# A minibinder against a LytTR family transcriptional regulator

The starting design was an 80-residue minibinder that lay along a LytTR family transcriptional regulator from Dyadobacter luteus, possibly just one domain of that protein.

Target sequence: MGRTIFLSPDMITFMEGEGNYTYIYTTSGKKYLVSKTLKSLAMNLDSDFVRVHKSYLVNTKYVVERIEEERTLKMSCGKEVSISRRKMKEITGILDHADISATA

Starting binder: QIELDYNGDIVGLIDDENSNKVTFYVNVEDDEKFERVKSLLKRIAKETGGKFEEEGRNLTLYTKSKYAIEVAKKLDKILQ

The two are predicted to dock like this:
Amino acid sequence: MGRTIFLSPDMITFMEGEGNYTYIYTTSGKKYLVSKTLKSLAMNLDSDFVRVHKSYLVNTKYVVERIEEERTLKMSCGKEVSISRRKMKEITGILDHADISATA
Amino acid sequence: QIELDYNGDIVGLIDDENSNKVTFYVNVEDDEKFERVKSLLKRIAKETGGKFEEEGRNLTLYTKSKYAIEVAKKLDKILQ
Repeated sequence: MGRTIFLSPDMITFMEGEGNYTYIYTTSGKKYLVSKTLKSLAMNLDSDFVRVHKSYLVNTKYVVERIEEERTLKMSCGKEVSISRRKMKEITGILDHADISATA
Repeated sequence: QIELDYNGDIVGLIDDENSNKVTFYVNVEDDEKFERVKSLLKRIAKETGGKFEEEGRNLTLYTKSKYAIEVAKKLDKILQ
């Protein structure tokens, strides 16, 4: 009896790539190691997911803090994710647009 | 919706993202590959201080998450 799981994109906080493998971090706290690349997984996800680093694909709805001096995003699960220097301006623009409703 | 199969897509599960433990669930239909995977997982369990379980064609390895990628690579060599 095989095991199959279904992950809604809404349940994924971010993904971390390592060679041909990817760690999928979820809102439940479970983490899956899969034999798929970040590129492969990203092809089936929508624009809420942004490639912020060669090793990170981030669901922008779960970004809770931006630490711009360190080019770092804090995710809702508590993990910190680096933004590549090359992508910093692009990512800042995307997050500023997405954070319109978060103005306190 | 992303569909993942433990025999094709999912290699390991870490129940808590801060856990130092990983679980591998492997189901192997081919008899020759089944015996090779079984031997491999038993050895890894012994060498890493983990646990091995078998129920029919379902093989389960419990080990430390720091070995996760290494285990995945060894499984791929047999299952490829």

The binder's N-terminal loop made backbone hydrogen bonds with the target's Arg3, Ile5 and Leu7. Its first strand paired with the target's Lys31 and Leu33, and its second helix rested against the target's Tyr21.

All structures and effects described here came from prediction and may not reflect real binding. Each variant was built on the current lead, the best design up to that point, and compared with it.

## The second helix and fourth strand

The takeaway for D76N was that predicted binding deteriorated. The binder's Asp76 had hydrogen-bonded to the target's Tyr21, whereas asparagine only grazed that residue, probably because a neutral amide accepts a tyrosine hydroxyl's hydrogen bond less strongly than a carboxylate. Bonds to the target's Gly29 and Lys79 also disappeared.

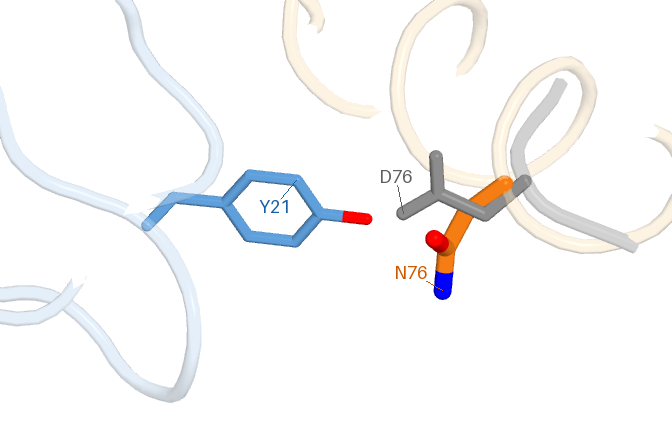
D76N beside the target's Tyr21, with the old side chain in gray, the new one in orange and target residues in blue. These views use one predicted model apiece and draw its polar contacts as dashes; only those that persist from model to model count as bonds in the text.

The N58M variant was predicted to bind about as tightly as the current lead, which stayed in place. Asn58, on the binder's fourth strand, had only brushed the target's Met1, and methionine found no lasting partner. There was apparently little to lose here.

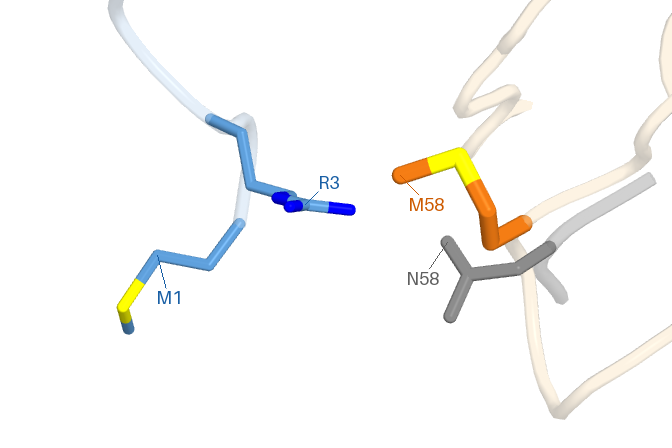
N58M with the target's Met1 and Arg3.

## The N-terminal loop and first strand

Owing to L4G/D15L, the modelled complex weakened greatly and could no longer be placed reliably. The binder's Leu4 had nestled among the target's Ile5, Leu7, Val34 and Lys36, while Asp15 had merely skimmed the target's Gly29 and Lys30. Removing a hydrophobic anchor was the likelier cause, although neither loop substitution was tested alone.

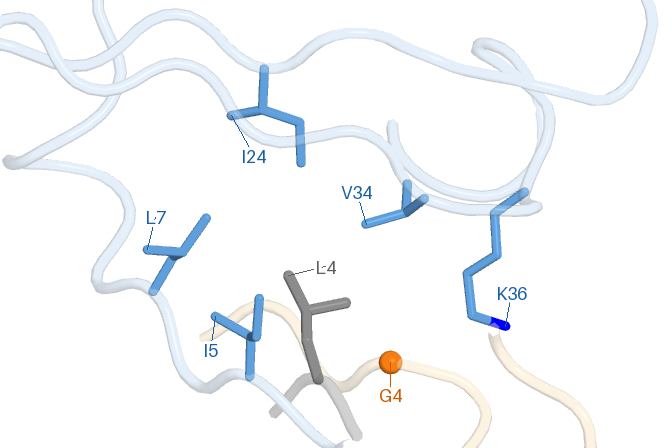
L4G with the target's Ile5, Leu7, Ile24, Val34 and Lys36.

For V11I, predicted binding held steady, and valine was kept. In the binder's first strand, Val11 had made a backbone hydrogen bond to the target's Leu33 and touched its Ser35. Isoleucine made only glancing contacts, but the neighbouring Ile10 settled against Ser35, perhaps compensating.

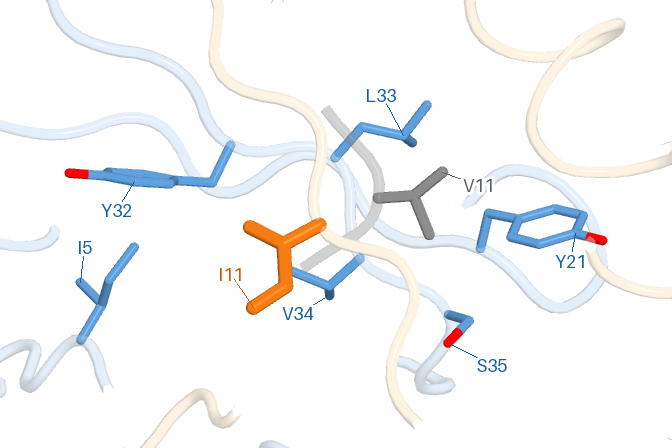
V11I with the target's Ile5, Tyr21, Tyr32, Leu33, Val34 and Ser35.

The G12M variant was expected to bind far less tightly, and no dependable binding arrangement emerged. The binder's Gly12 had paired backbone to backbone with the target's Leu33. Glycine lets chains approach very closely, so a methionine side chain probably had no room there.

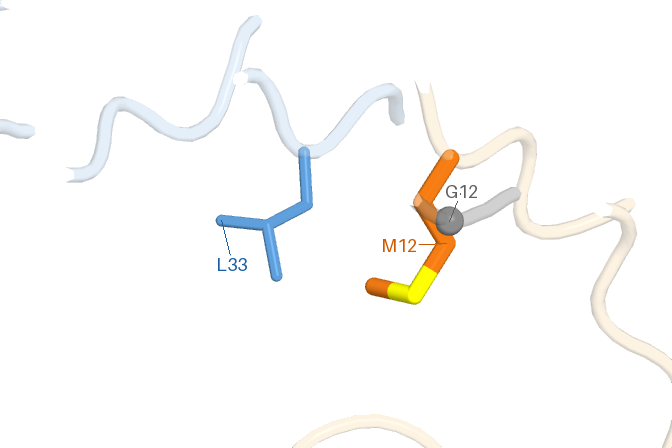
G12M beside the target's Leu33.

With D5T/Y25W, the modelled complex stayed about as stable as before, and the pair was not adopted. Threonine, like the binder's Asp5, lightly touched the target's Arg3 and Thr4. On the binder's second strand, tryptophan lay against the target's Arg3 as Tyr25 had, suggesting that either ring could serve.

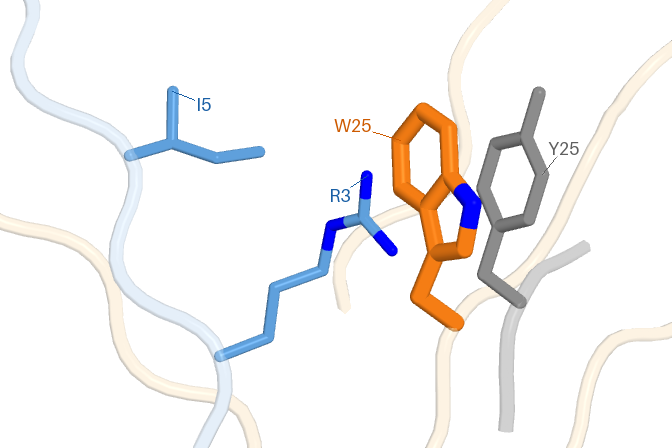
Y25W with the target's Arg3 and Ile5.

The result for L13Y was a decline in predicted binding. The binder's Leu13 had touched both Lys30 and Tyr32 of the target, but tyrosine kept only Tyr32, and the binder's Asn18 lost its hydrogen bond to the target's Lys79. A rigid ring may have been less able to fit against both neighbours.

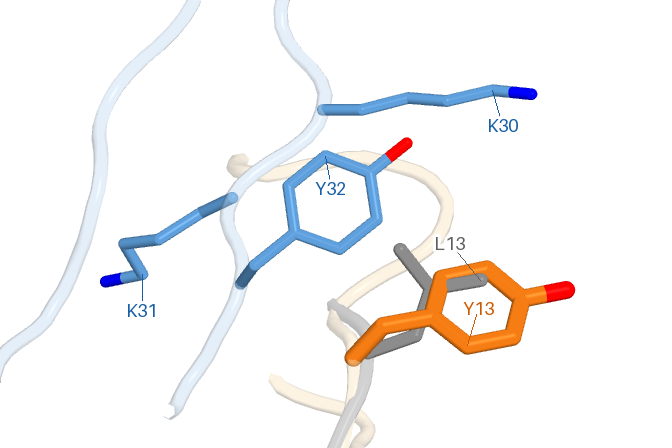
L13Y with the target's Lys30, Lys31 and Tyr32.

## The first strand and its flanking loops

The Y6K/I14Y variant was predicted to bind more tightly, and it became the current lead. On the binder's first strand, Tyr14 kept isoleucine's backbone bond and contact with the target's Lys31 while also reaching the target's Tyr23. An aromatic ring suits such a spot, between another ring and a lysine's long aliphatic stem.

In the loop, Lys6 gave up Tyr6's hold on the target's Arg3, while the binder's Asp5 gained contact with the target's Thr4 and a hydrogen bond to the backbone of its Ile5. Either substitution, or both, could have produced the gain.

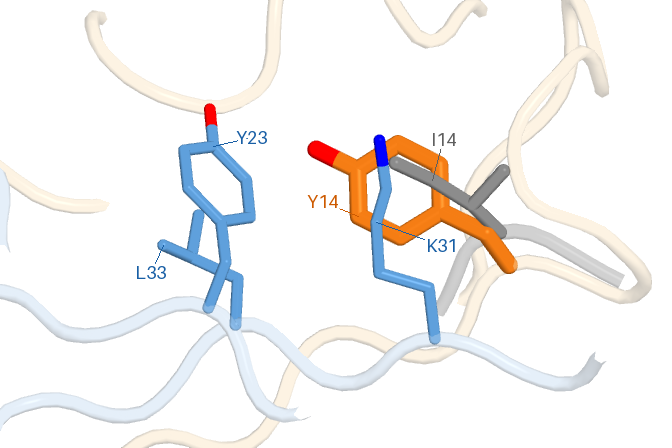
I14Y with the target's Tyr23, Lys31 and Leu33.

Owing to Y14M/E17S, the modelled complex weakened. Methionine retained Tyr14's contacts with the target's Tyr23 and Lys31, though without a ring. In the binder's following loop, serine kept Glu17's bonds to the target's Gly29 and Lys31 but lost the salt bridge that Glu17 made to the target's Lys79 in the current lead. The missing charge or the missing ring could have been responsible.

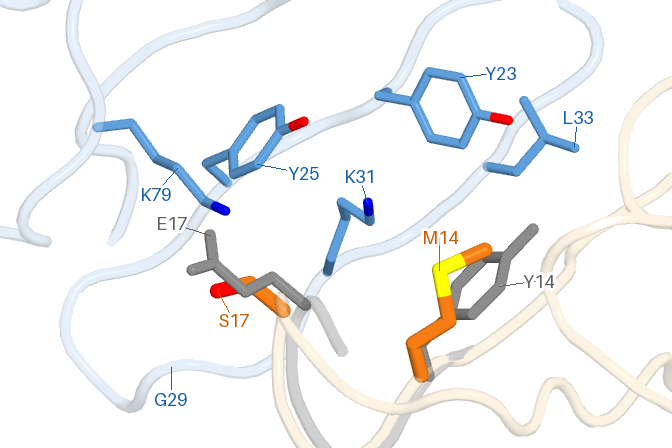
Y14M/E17S with the target's Tyr23, Tyr25, Gly29, Lys31, Leu33 and Lys79.

For Q1M/Y14D, predicted binding deteriorated sharply, leaving the binder's placement uncertain. Gln1, at the binder's tip, had rested on the target's Phe6, and Tyr14 on the target's Tyr23 and Lys31. Replacing a broad ring with a short, charged group looked the harsher change, but this pair alone could not establish that.

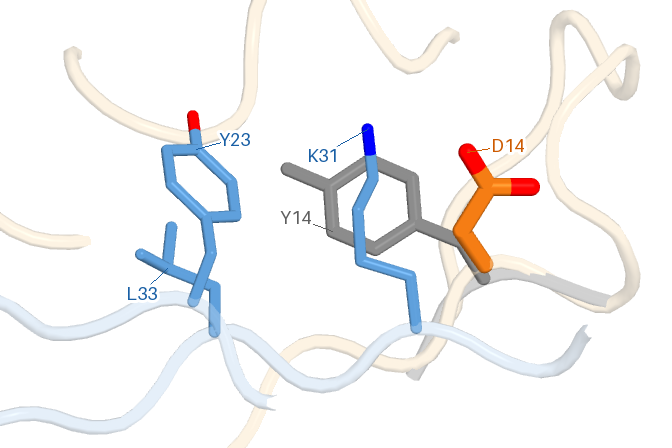
Y14D with the target's Tyr23, Lys31 and Leu33.

The I10Y/A72W variant was expected to bind far less tightly and had no trustworthy docked structure. In the current lead, the binder's loop residue Ile10 hydrogen-bonded through its backbone to the target's Ser35, and Ala72 on the second helix touched the target's Tyr21. Either large ring might have crowded the interface.

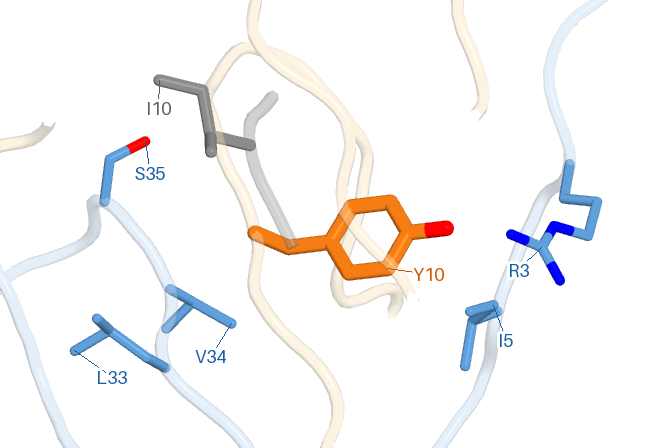
I10Y with the target's Arg3, Ile5, Leu33, Val34 and Ser35.

With E3H, the modelled complex weakened. The binder's Glu3 had lain across the target's Thr4 and Phe6, whereas histidine touched only Phe6. The binder's Leu4 also lost the target's Tyr32, and Asp5 lost its bond to the target's Ile5. Despite some new contacts, the loop seemed to have shifted into a poorer fit.

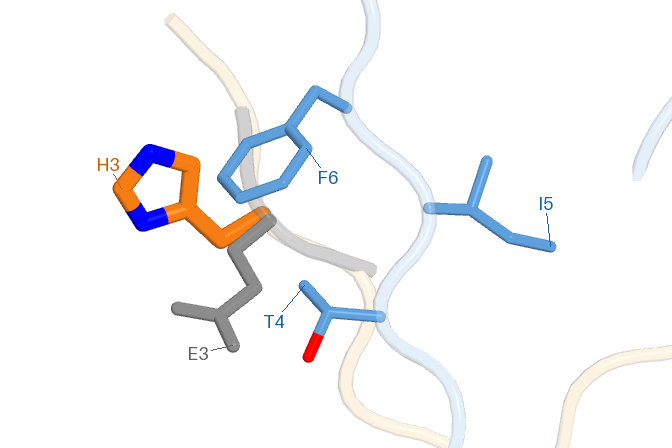
E3H with the target's Thr4, Ile5 and Phe6.

The takeaway for Y14D alone was a large drop in predicted binding. Aspartate kept the backbone bond and contact with the target's Lys31 but lost its Tyr23, and the binder's Glu17 loosened its grip on the target's Lys31 and Lys79. A nearby lysine was thus no guarantee that an acid would help, and the site appeared to prefer a larger, less polar surface. This substitution could have accounted for the Q1M/Y14D result by itself.

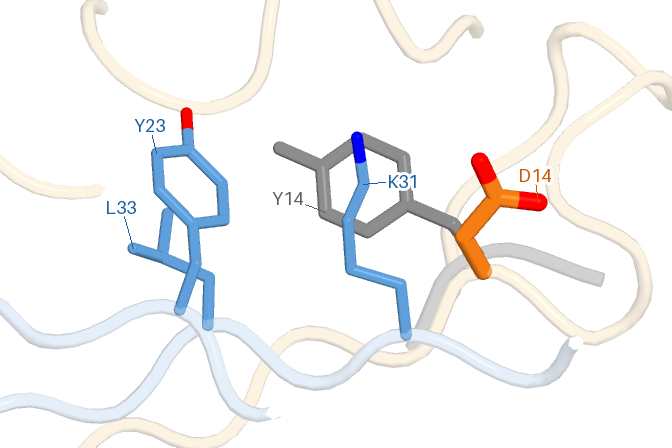
Y14D on its own, with the target's Tyr23, Lys31 and Leu33.

The I2S/E17S variant was predicted to bind less tightly than the current lead. The binder's Ile2 had bonded to the backbone of the target's Leu7 and touched its Leu45, whereas serine met only the target's Pro9. Contacts from the binder's Gln1 and Leu4 thinned too. Ser17 again lacked the salt bridge to the target's Lys79. Both variants carrying E17S fared worse, which suggested a role for that charge without isolating it.

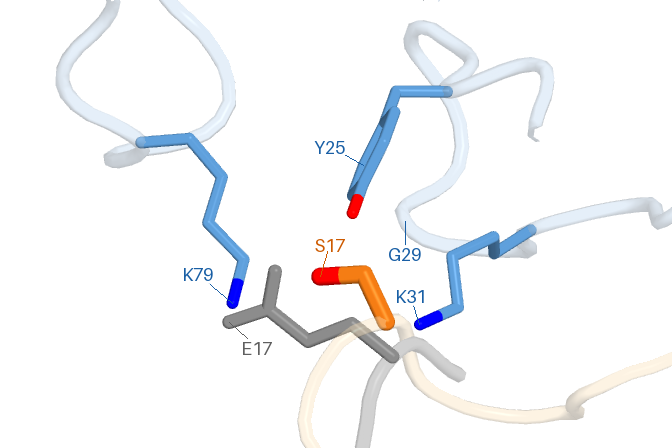
E17S with the target's Tyr25, Gly29, Lys31 and Lys79.

## The helix face and the rim of the interface

With L59F, the modelled complex remained about as stable, and leucine was kept. On the binder's fourth strand, Leu59 had scarcely reached the target's Arg3. Phenylalanine gained a hydrogen bond to it, but through the backbone, so the ring itself seemed to offer the target little.

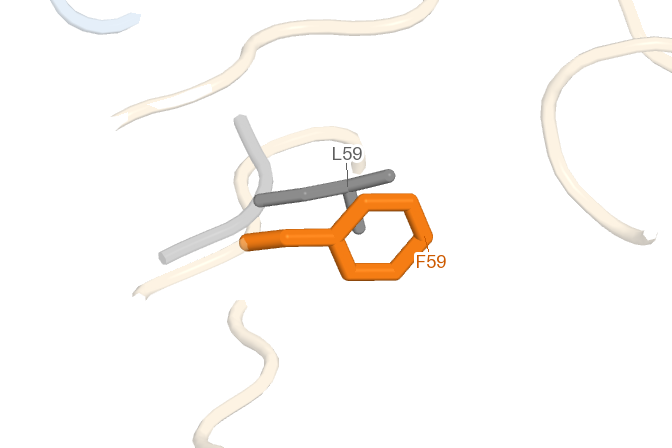
L59F, with no target residue close enough to be drawn.

For A72M, predicted binding improved, and this variant became the current lead. From the binder's second helix, Ala72 had touched only the target's Tyr21. Methionine kept that contact and extended to the target's Leu33, Val34 and Ser35, probably filling space that alanine had left empty. Its flexible chain may have fitted where the rigid tryptophan of I10Y/A72W could not, although I10Y clouded that comparison.

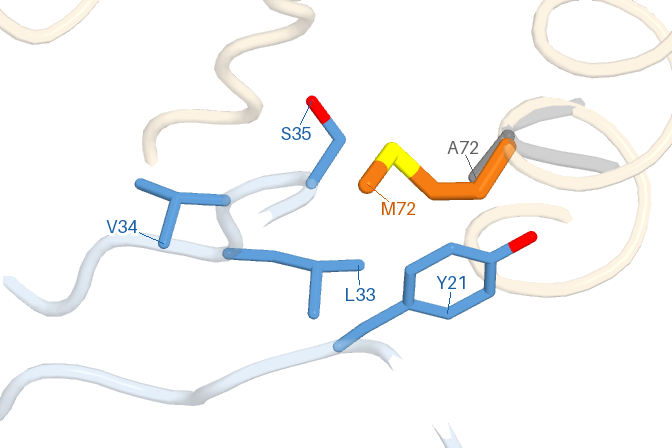
A72M with the target's Tyr21, Leu33, Val34 and Ser35.

The L75A variant was expected to bind about as tightly as the current lead and was not carried forward. Neither leucine nor alanine at this helix position made steady contact with the target. The binder's Ile10 let go of the target's Ser35 while Asp76 gained a hydrogen bond to it, an exchange with no evident net effect.

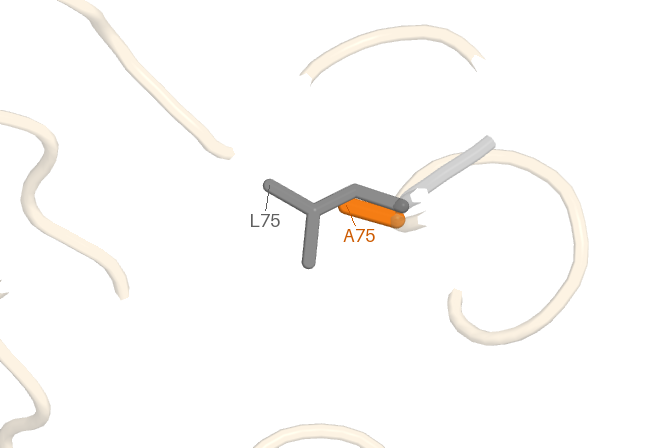
L75A, with no target residue near enough to be shown.

Owing to D5W, the modelled complex weakened. Tryptophan lay against the target's Arg3, Thr4 and Ile5, but lost the hydrogen bond from the binder's Asp5 to the Ile5 backbone. The binder's Leu4 also came away from the target's Val34. Since threonine had been tolerated in an earlier pair, this loop position seemed to suit a small polar side chain better than a bulky ring.

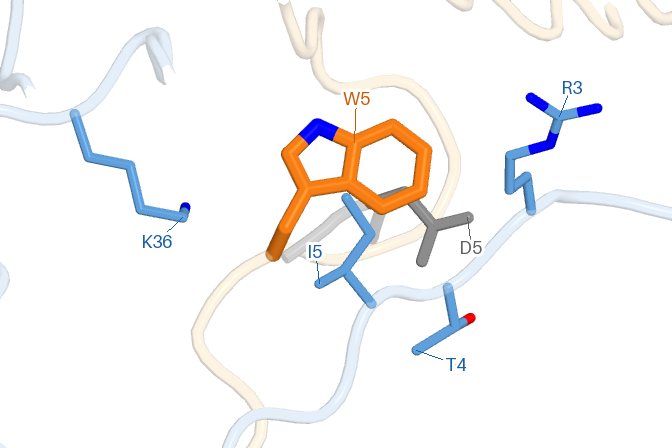
D5W with the target's Arg3, Thr4, Ile5 and Lys36.

For L13E/N27Y, predicted binding held steady, and the current lead was retained. Glutamate kept Leu13's contacts with the target's Lys30 and Tyr32, adding a salt bridge to the first and a hydrogen bond to the second. In a binder loop, Tyr27 reached the target's Met1 and Gly2, where asparagine had only skimmed its Arg3. The binder's Ile2 and Glu3 lost contacts, however, which may have offset these additions. Exposed polar bonds also tend to yield little because they compete with water.

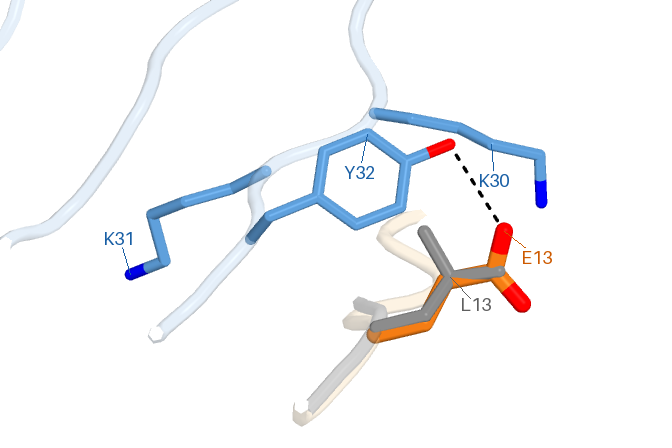
L13E with the target's Lys30, Lys31 and Tyr32.

## The whole interface

The best design overall carried Y6K/I14Y/A72M. It was predicted to bind far better than the starting design, with a confidently modelled interface.

Final binder: QIELDKNGDIVGLYDDENSNKVTFYVNVEDDEKFERVKSLLKRIAKETGGKFEEEGRNLTLYTKSKYAIEVMKKLDKILQ

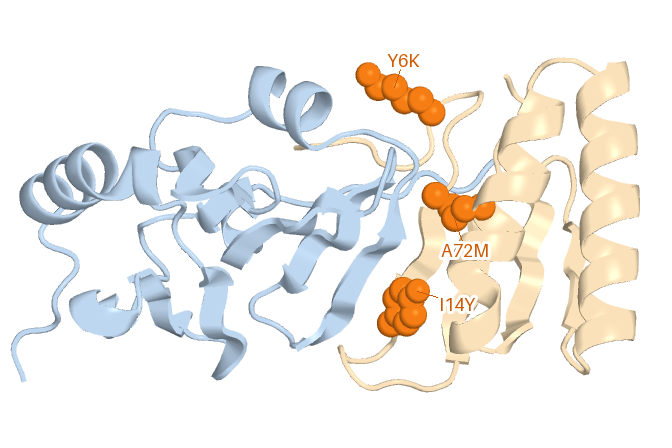
The final complex, with the target in pale blue, the binder in pale orange and the side chains that differ from the start as orange spheres.

The predictions favored a binder that paired its backbone with the target's Ile5 and Leu7 and with the stretch from Gly29 to Ser35. Glycine at binder position 12 appeared necessary for that close approach. Hydrophobic contact came from Leu4 against the target's Ile5, Leu7, Tyr32 and Val34, from Tyr14 against its Tyr23 and Lys31, and from Met72 against its Tyr21 and Leu33 to Ser35. Met72 was the only gain traced to a single substitution.

Around these positions, the predictions favored the binder's Asp76 as a hydrogen-bond partner for the target's Tyr21, glutamate at position 3, a small polar residue at 5 and, less certainly, Ile2 and Glu17. Position 13 seemed to need a side chain that met both the target's Lys30 and Tyr32, as leucine and glutamate did.

The predictions argued most strongly against methionine at binder position 12 and aspartate at 14, and also against asparagine at 76, histidine at 3, tryptophan at 5 and tyrosine at 13. Removing Leu4's side chain and placing large rings at 10 and 72 looked risky, though those changes were seen only in pairs.